Client: The site I want to cover on an exosome protein from a Candidatus Bathyarchaeota archaeon mixes greasy side chains with charges of both signs. How does a minibinder cover the first without stranding the second away from water?

The target sequence is: MKSRIAYVNLSFFAHATEDQEKVLAAARNLFPSGYADKVTFSRSKLNGEYNNPIIFFKAQVREPEIIRSLLLNISSNLPLTDKENLTRHLNLHLDGGNLYLRFDKQEAYRGRFKICMADPIRIHIRFKTSDPKEIRETCREIGLLYEEGIR

The starting binder, 64 residues long, is: MSSKERVYMMAEQEKEAAKKMSPDVLKAEAKMLEEEAKAMKKNLLIKKVLKELVEFYQEQLKKQ

In silico complex, binder last:
């Protein structure tokens, strides 16, 4: 089956009070074992006005196998409640062909996946289509959605 | 729960978390939210909510 996703961007901050390597490890936990090593994370130091430097991490993944592994790992570990909310409110995460997810850094460090709003690991998924029906079907196929009792 | 009710519930959770953020975190997060809002072309509800969150972050910065 042809890939419907063009690329995935990841971005997140490590604050001055956080261990940079633990924050990086949290983001790497979004990938199955062995796949995170194939992803290059860049680091940019942001000058803090209050002498508390922040590290901005970024990665872009274009390889279809790595993208699939990431999304399947997320779907295998995402709580049912988050899947139900994502299913019911998918439009809140979409803008054209772009899907935006935010994951809790602390839970990710523990190998747990939880959608959050504050201080997240940001995931931006760029689809090759802007058709919301095709995007919803792709999300269903990879297991991000939950439709028990909806049909 | 409607989609509008859902997004404002999430925004309130973000506002509560922002009250505990340091000034440098508030600035970095507000910049990212502002860039996300500028990138939103079709999703006007989310764009509006992101702009409201940026304003809230700026208000928190004034308190610190």
């Amino acid at each position: 089956m042809k890939s419907r996703i063009a690329y995935v961007n990841l971005s997140f901050f490590a604050h001055a009070t956080e261990d940079q390597e633990k924050v990086l490890a949290a983001a790497r936990n979004l990938f199955p074992s062995g796949y995170a090593d194939k992803v290059t994370f860049s680091r940019s130091k942001l000058n803090g006005e209050y002498n508390n430097p922040i590290i901005f991490f970024k990665a872009q993944v274009r390889e279809p196998e790595i993208i699939r592994s990431l999304l399947l790992n997320i779907s295998s570990n995402l709580p049912l409640t988050d899947k139900e909310n994502l299913t019911r409110h998918l439009n809140l995460h979409l803008d054209g062909g772009n899907l935006y997810l935010r994951f809790d850094k602390q839970e990710a460090y523990r190998g747990r996946f939880k959608i959050c709003m504050a201080d997240p690991i940001r995931i931006h998924i760029r689809f090759k289509t802007s058709d919301p029906k095709e995007i919803r079907e792709t999300c269903r196929e990879i297991g991000l959605l939950y439709e028990e009792g909806i049909r | 729960m409607s989609s509008k009710e859902r997004v404002y519930m999430m925004a309130e959770q973000e506002k509560e978390a922002a009250k505990k953020m340091s000034p440098d975190v508030l600035k970095a997060e507000a910049k990212m939210l502002e860039e996300e809002a500028k990138a939103m072309k079709k999703n006007l509800l989310i764009k509006k909510v992101l702009k409201e969150l940026v304003e809230f972050y700026q208000e928190q910065l004034k308190k610190q």

Consultant: It needs nonpolar surface against nonpolar surface, and partners for the polar groups it buries. In the starting model, binder helix 1 lies against target N85, H89 and L92 and reaches the loop at M117 and A118. Helix 2 crosses the target strands bearing F13, F56, R102 and R122. The following binder loop meets target D95, and helix 3 touches target L92. All structures and binding effects here are computed, not measured, and may be mistaken.

Client: What happens with R6→F/K42→R, in the binder's first helix and that loop?

Consultant: Predicted affinity rises sharply, and this variant becomes the running best. F6 lies against target N85, H89 and L92, as the arginine did, and an uncharged ring may suit that partly nonpolar surface better. R42 keeps the backbone hydrogen bond to target D95 and adds contact with G96, while binder E36 settles against target R122. The swaps come together, so neither can take the credit alone.

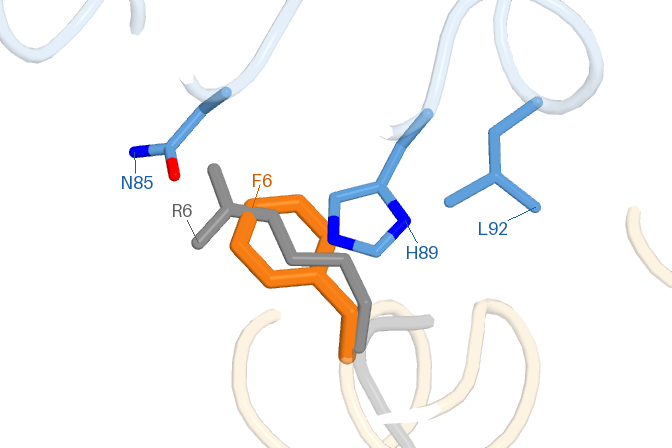
R6→F beside target N85, H89 and L92, with the old side chain gray, the new one orange and target residues blue. Dashes in these pictures mark polar contacts in a single prediction; a bond that most other predictions lack is treated as absent in the text.

Client: With both carried forward, what about S3→N, near the start of helix 1?

Consultant: It is predicted to be severely damaging. In the running best, S3 hydrogen-bonds to target H89 and N91 and rests against L92. With asparagine, the binder has no reliable placement. The longer side chain may not fit where the small hydroxyl does.

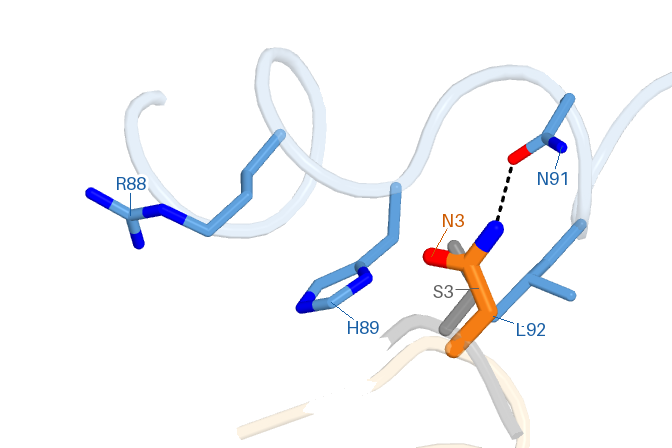
S3→N with target R88, H89, N91 and L92.

Client: And V25→R, in helix 2?

Consultant: The predicted effect is negative. Valine simply touches target H15. Arginine keeps that contact, hydrogen-bonds to H15 and forms a salt bridge with target D119, but binder E14 loses a salt bridge to target R102. The new contacts look attractive, yet perhaps they don't repay the cost of immobilizing arginine and stripping away its water.

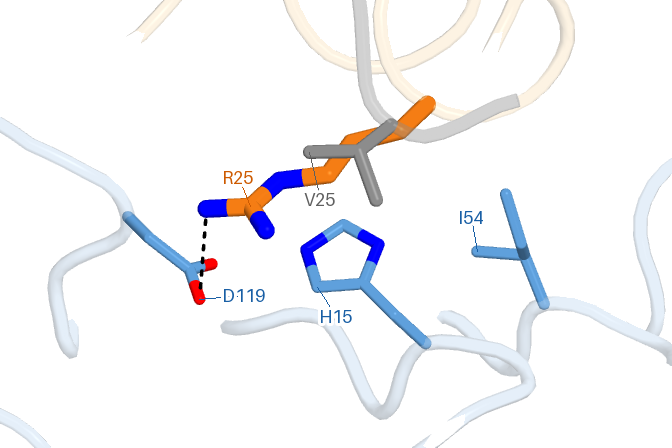
V25→R with target H15, I54 and D119.

Client: How does L33→D fare, further along that helix?

Consultant: Predicted affinity falls steeply. Leucine only grazes target R102 and R122, and although an acid near arginines sounds appealing, the model no longer settles on a bound arrangement. Aspartate is a poor helix former, so it may disturb the binder's own structure.

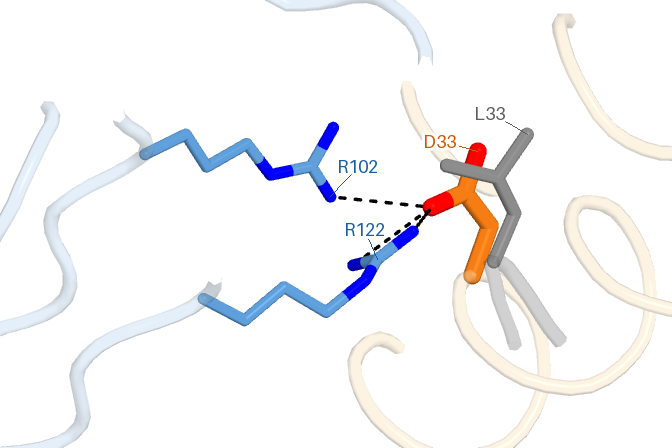
L33→D with target R102 and R122.

Client: What about M32→W/L61→V, in helices 2 and 3?

Consultant: That pair is expected to hurt badly. M32 nestles among target F13, F56 and R122, whereas L61 just brushes target Y50. The variant cannot be placed with confidence. A rigid tryptophan may crowd a space that flexible methionine fits, though the valine could also contribute.

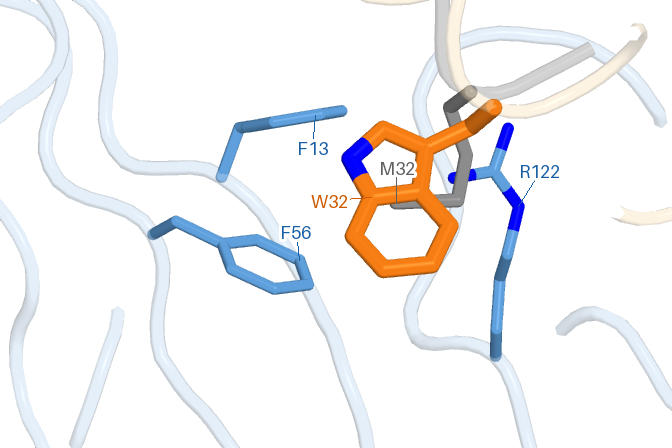
M32→W with target F13, F56 and R122.

Client: Suppose helix 1 takes E14→W.

Consultant: It is predicted to be tolerated, with no real change, so the running best stands. Glutamate pairs with target R102 and touches M117 and A118. Tryptophan lies against R102 and M117 instead, while binder P23 and D24 lose contact around target Y50. The new packing may roughly offset what is lost.

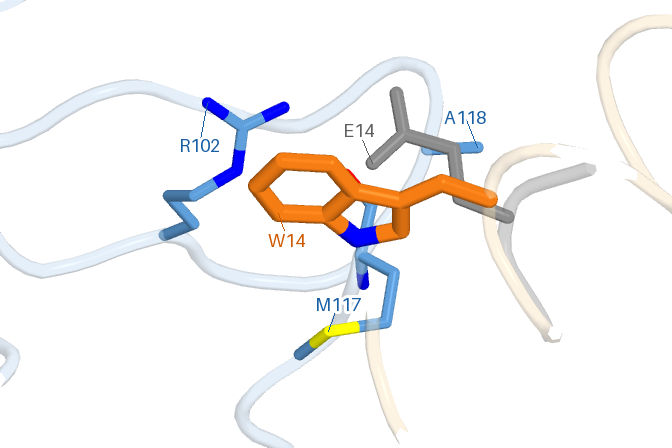
E14→W with target R102, M117 and A118.

Client: What does E36→A do, late in helix 2?

Consultant: Its predicted effect is strongly negative. E36 forms salt bridges with both target R102 and R122. Alanine can offer neither, and the docking becomes uncertain. This suggests that the carboxylate anchors the helix to the target's basic patch.

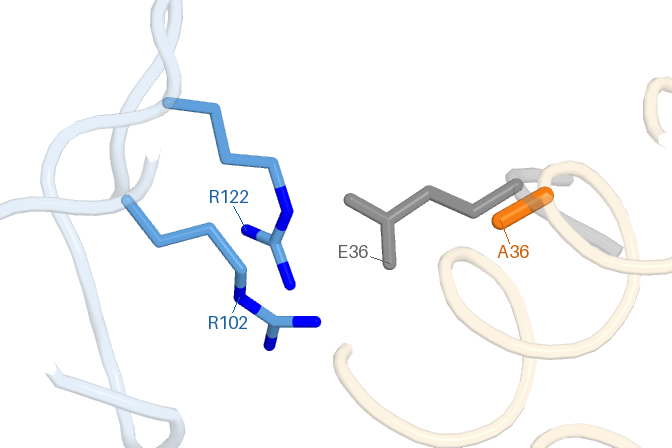
E36→A with target R102 and R122.

Client: And S3→V/L61→W, at opposite ends of the binder?

Consultant: Predicted affinity drops a long way, and no dependable complex emerges. Valine lacks the hydroxyl that serine offers target H89 and N91, while tryptophan adds bulk where leucine skims target Y50. Either swap could be responsible, although position 3 has already looked sensitive on its own.

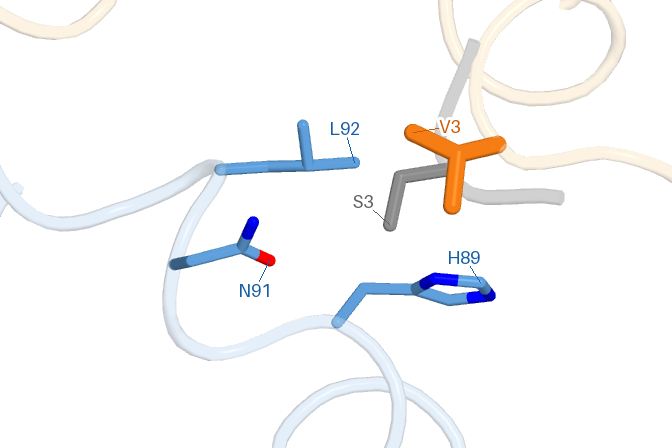
S3→V with target H89, N91 and L92.

Client: How about A39→N, at the end of helix 2?

Consultant: It is expected to hurt. Alanine lightly touches target D95 and Y100, and asparagine keeps only the faint D95 contact. Elsewhere, binder E14 loses its packing against target A118, and binder E36 its packing against target R122. The larger residue may shift the binder a little.

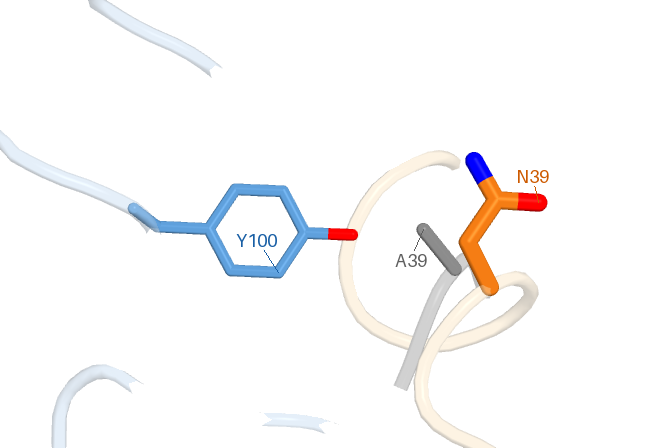
A39→N with target Y100.

Client: What comes of S3→T/K41→L, in helix 1 and the loop?

Consultant: The pair is predicted to be very damaging, leaving the binding geometry unresolved. Threonine retains a hydroxyl, but its extra methyl may interfere near target H89, N91 and L92. Binder K41 bonds to target D95 through its backbone, which leucine could do in principle. That casts suspicion on position 3 without isolating it.

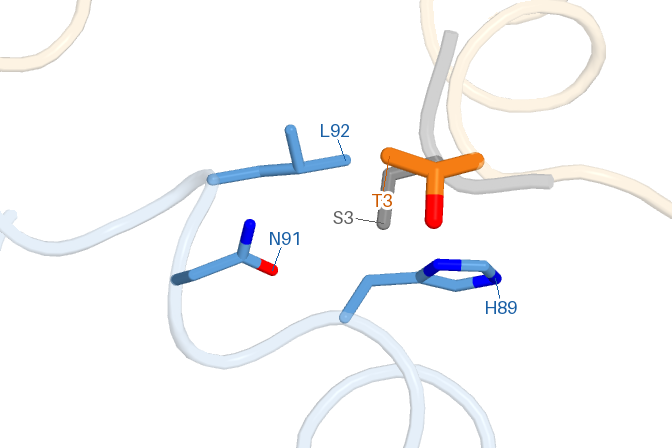
S3→T with target H89, N91 and L92.

Client: And E29→M, in the middle of helix 2?

Consultant: Predicted affinity falls heavily. E29 touches target F13 and forms a salt bridge with R122, but also sits near the like charge of target D119. Methionine would remove that repulsion, yet it gives no trustworthy bound structure. The salt bridge seems to be worth more than the repulsion costs.

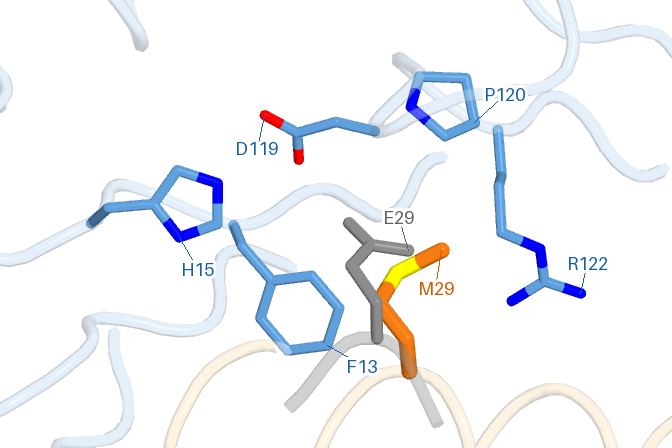
E29→M with target F13, H15, D119, P120 and R122.

Client: Back in helix 1, what about E14→Q?

Consultant: It is predicted to be highly advantageous and joins the running best. Glutamine gives up the salt bridge to target R102 and the contact with A118, stays against M117, and hydrogen-bonds to that residue's backbone. An amide can donate a hydrogen bond, which a carboxylate cannot, and that may suit this target loop. Tryptophan also drops the charge without a gain, so the new bond is the likelier explanation.

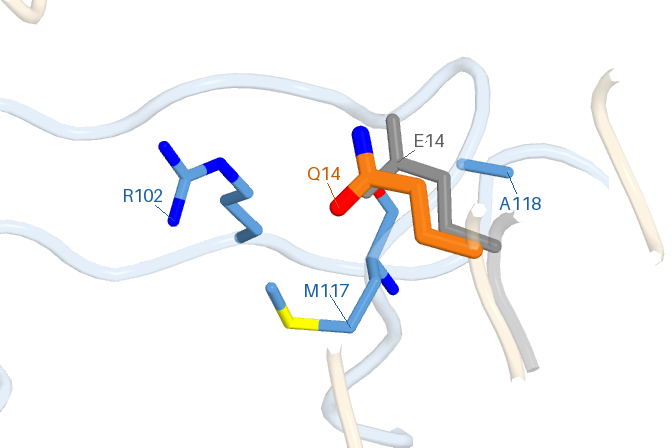
E14→Q with target R102, M117 and A118.

Client: With Q14 in place, how does I46→W fare in helix 3?

Consultant: The predicted effect is large and negative. Isoleucine rests on target L92, whereas tryptophan reaches M117 instead. Binder N43 gains a hydrogen bond to the L92 backbone, but binder E36 loses packing against target R122. The ring is probably too large for the original spot.

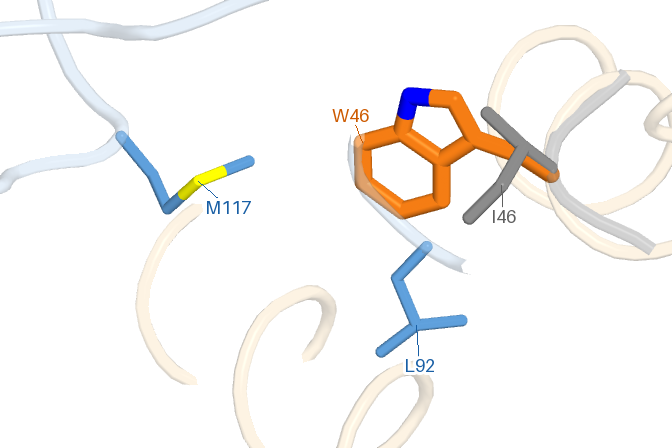
I46→W with target L92 and M117.

Client: What about D24→Y, early in helix 2?

Consultant: Predicted affinity falls. Aspartate sits against target Y50 and N52, and tyrosine trades both for E49. The bulky ring may fit this edge less well, though the contacts alone don't settle why.

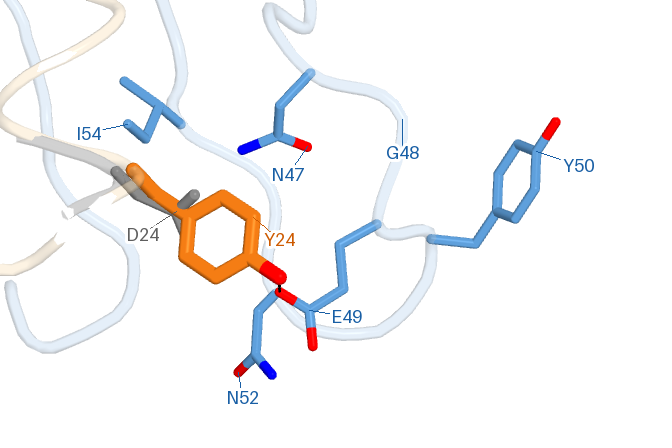
D24→Y with nearby target residues, including E49, Y50 and N52.

Client: And R42→N, in the binder loop?

Consultant: Predicted affinity is essentially unchanged, so R42 stays. Asparagine loses contact with target G96 but preserves the backbone hydrogen bond to D95, and binder D24 picks up contacts at target G48 and E49. The backbone appears to matter more here than the side chain.

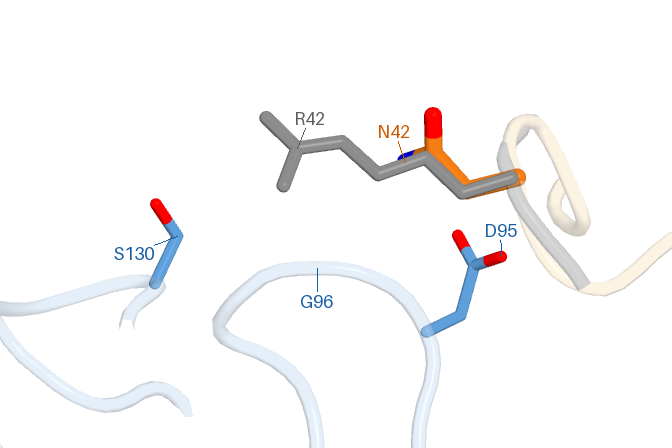
R42→N with target D95, G96 and S130.

Client: What does I46→V do in helix 3?

Consultant: It is expected to help, and it enters the running best. Valine, one carbon smaller, still rests on target L92, while binder P23 and D24 let go of target Y50. Taken with the tryptophan variant, this suggests that a compact side chain seats better here, though no new contact accounts for the gain.

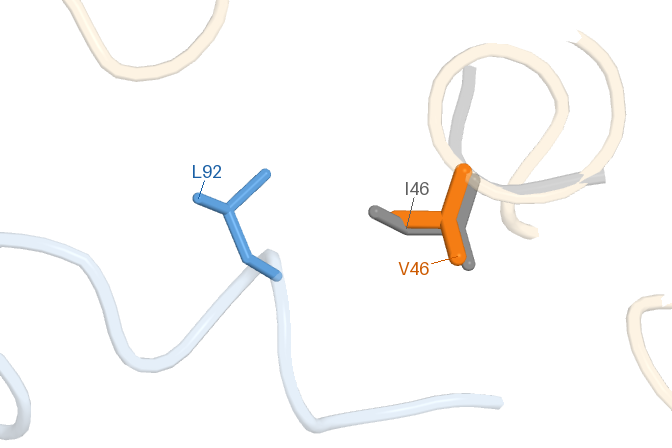
I46→V with target L92.

Client: On that background, what about M32→R in helix 2?

Consultant: It is predicted to be tolerated without a gain, so methionine remains. Arginine keeps target F13, exchanges F56 and R122 for P120, and hydrogen-bonds to the M117 backbone, while approaching the like charge of R102. Binder E29 loses its F13 contact and R122 salt bridge but bonds to the target D119 backbone. The gains and losses seem to cancel, so that bridge may be dispensable when other bonds replace it.

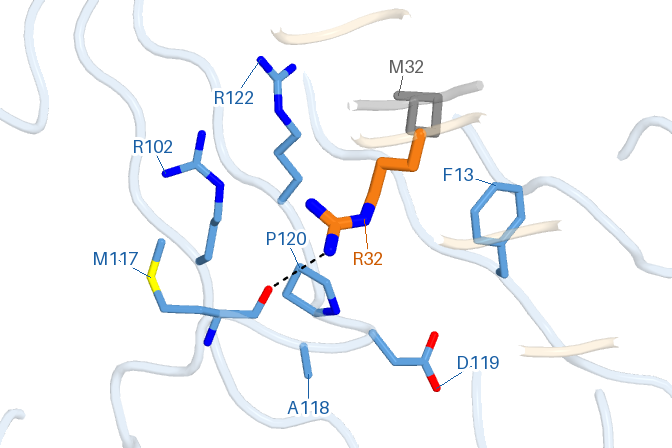
M32→R with nearby target residues, including F13, R102, M117 and P120.

Client: How about A11→V/A28→S, in helices 1 and 2?

Consultant: Together they are predicted to be damaging. Position 11 has no consistent contact with the target either way, and position 28 touches target F13 in both forms. A hydroxyl may be unwelcome against that ring, or branched valine may weaken helix 1. This variant cannot separate the two.

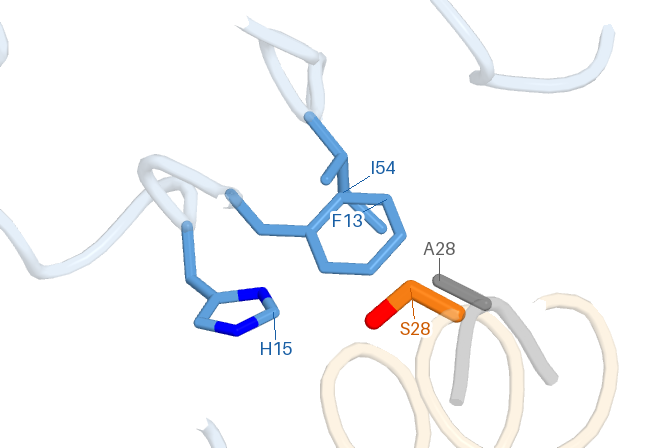
A28→S with target F13, H15 and I54.

Client: And A17→I, in helix 1?

Consultant: The predicted effect is neutral, and the swap is not kept. Isoleucine turns a glancing touch on target A118 into fuller packing, and binder P23 regains target Y50. Extra contact at these spots apparently adds little.

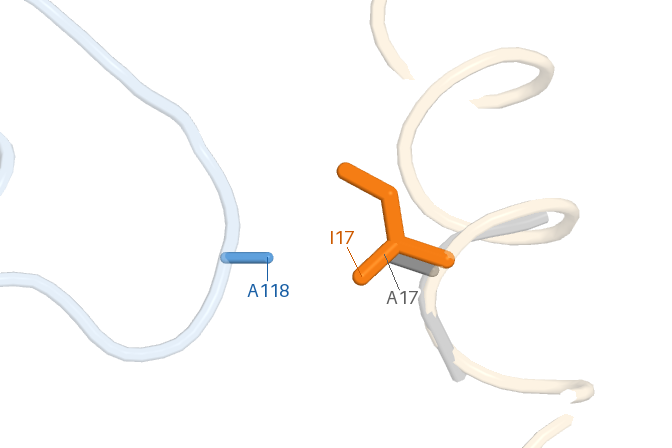
A17→I with target A118.

Client: Which design ranks highest overall?

Consultant: The one carrying R6→F/E14→Q/K42→R/I46→V. Its predicted affinity is far above that of the start, and its interface is modelled with confidence.

Its sequence is: MSSKEFVYMMAEQQKEAAKKMSPDVLKAEAKMLEEEAKAMKRNLLVKKVLKELVEFYQEQLKKQ

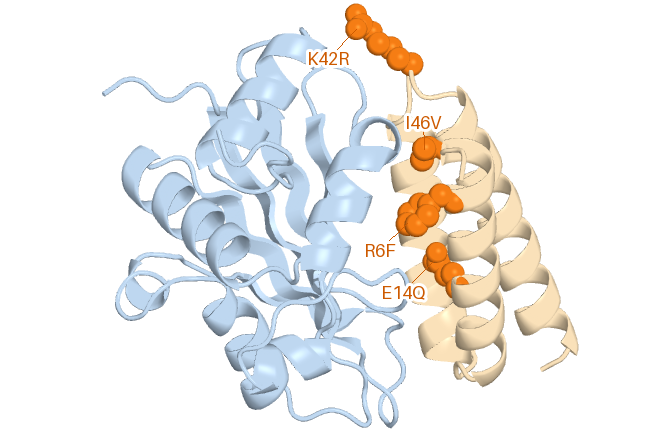
The whole final complex, with the target pale blue, the binder pale orange and side chains that differ from the start as orange spheres.

Client: So what does this target want from a binder?

Consultant: The predictions favor well-placed polar anchors with modestly sized packing around them. On the binder, that means a small serine at 3 for target H89 and N91, glutamate at 36 for target R102 and R122, glutamate at 29 for R122, and a neutral glutamine at 14 for the target M117 backbone. Binder residues 41 to 43 hold target D95 through their backbone, with some freedom of side chain at 42.

For packing, they favor compact valine at binder position 46 against target L92, and a flexible chain such as methionine at 32 over target F13. Phenylalanine at 6, against target N85 and H89, is favored in combination with binder R42.

They argue against replacing binder S3, removing the acid at 29 or 36, putting aspartate at 33, or introducing tyrosine at 24, arginine at 25, asparagine at 39 or tryptophan at 46. Tryptophan at 32 and serine at 28 are suspect, though each appears only in a pair. On this surface, an added contact does not by itself raise predicted affinity.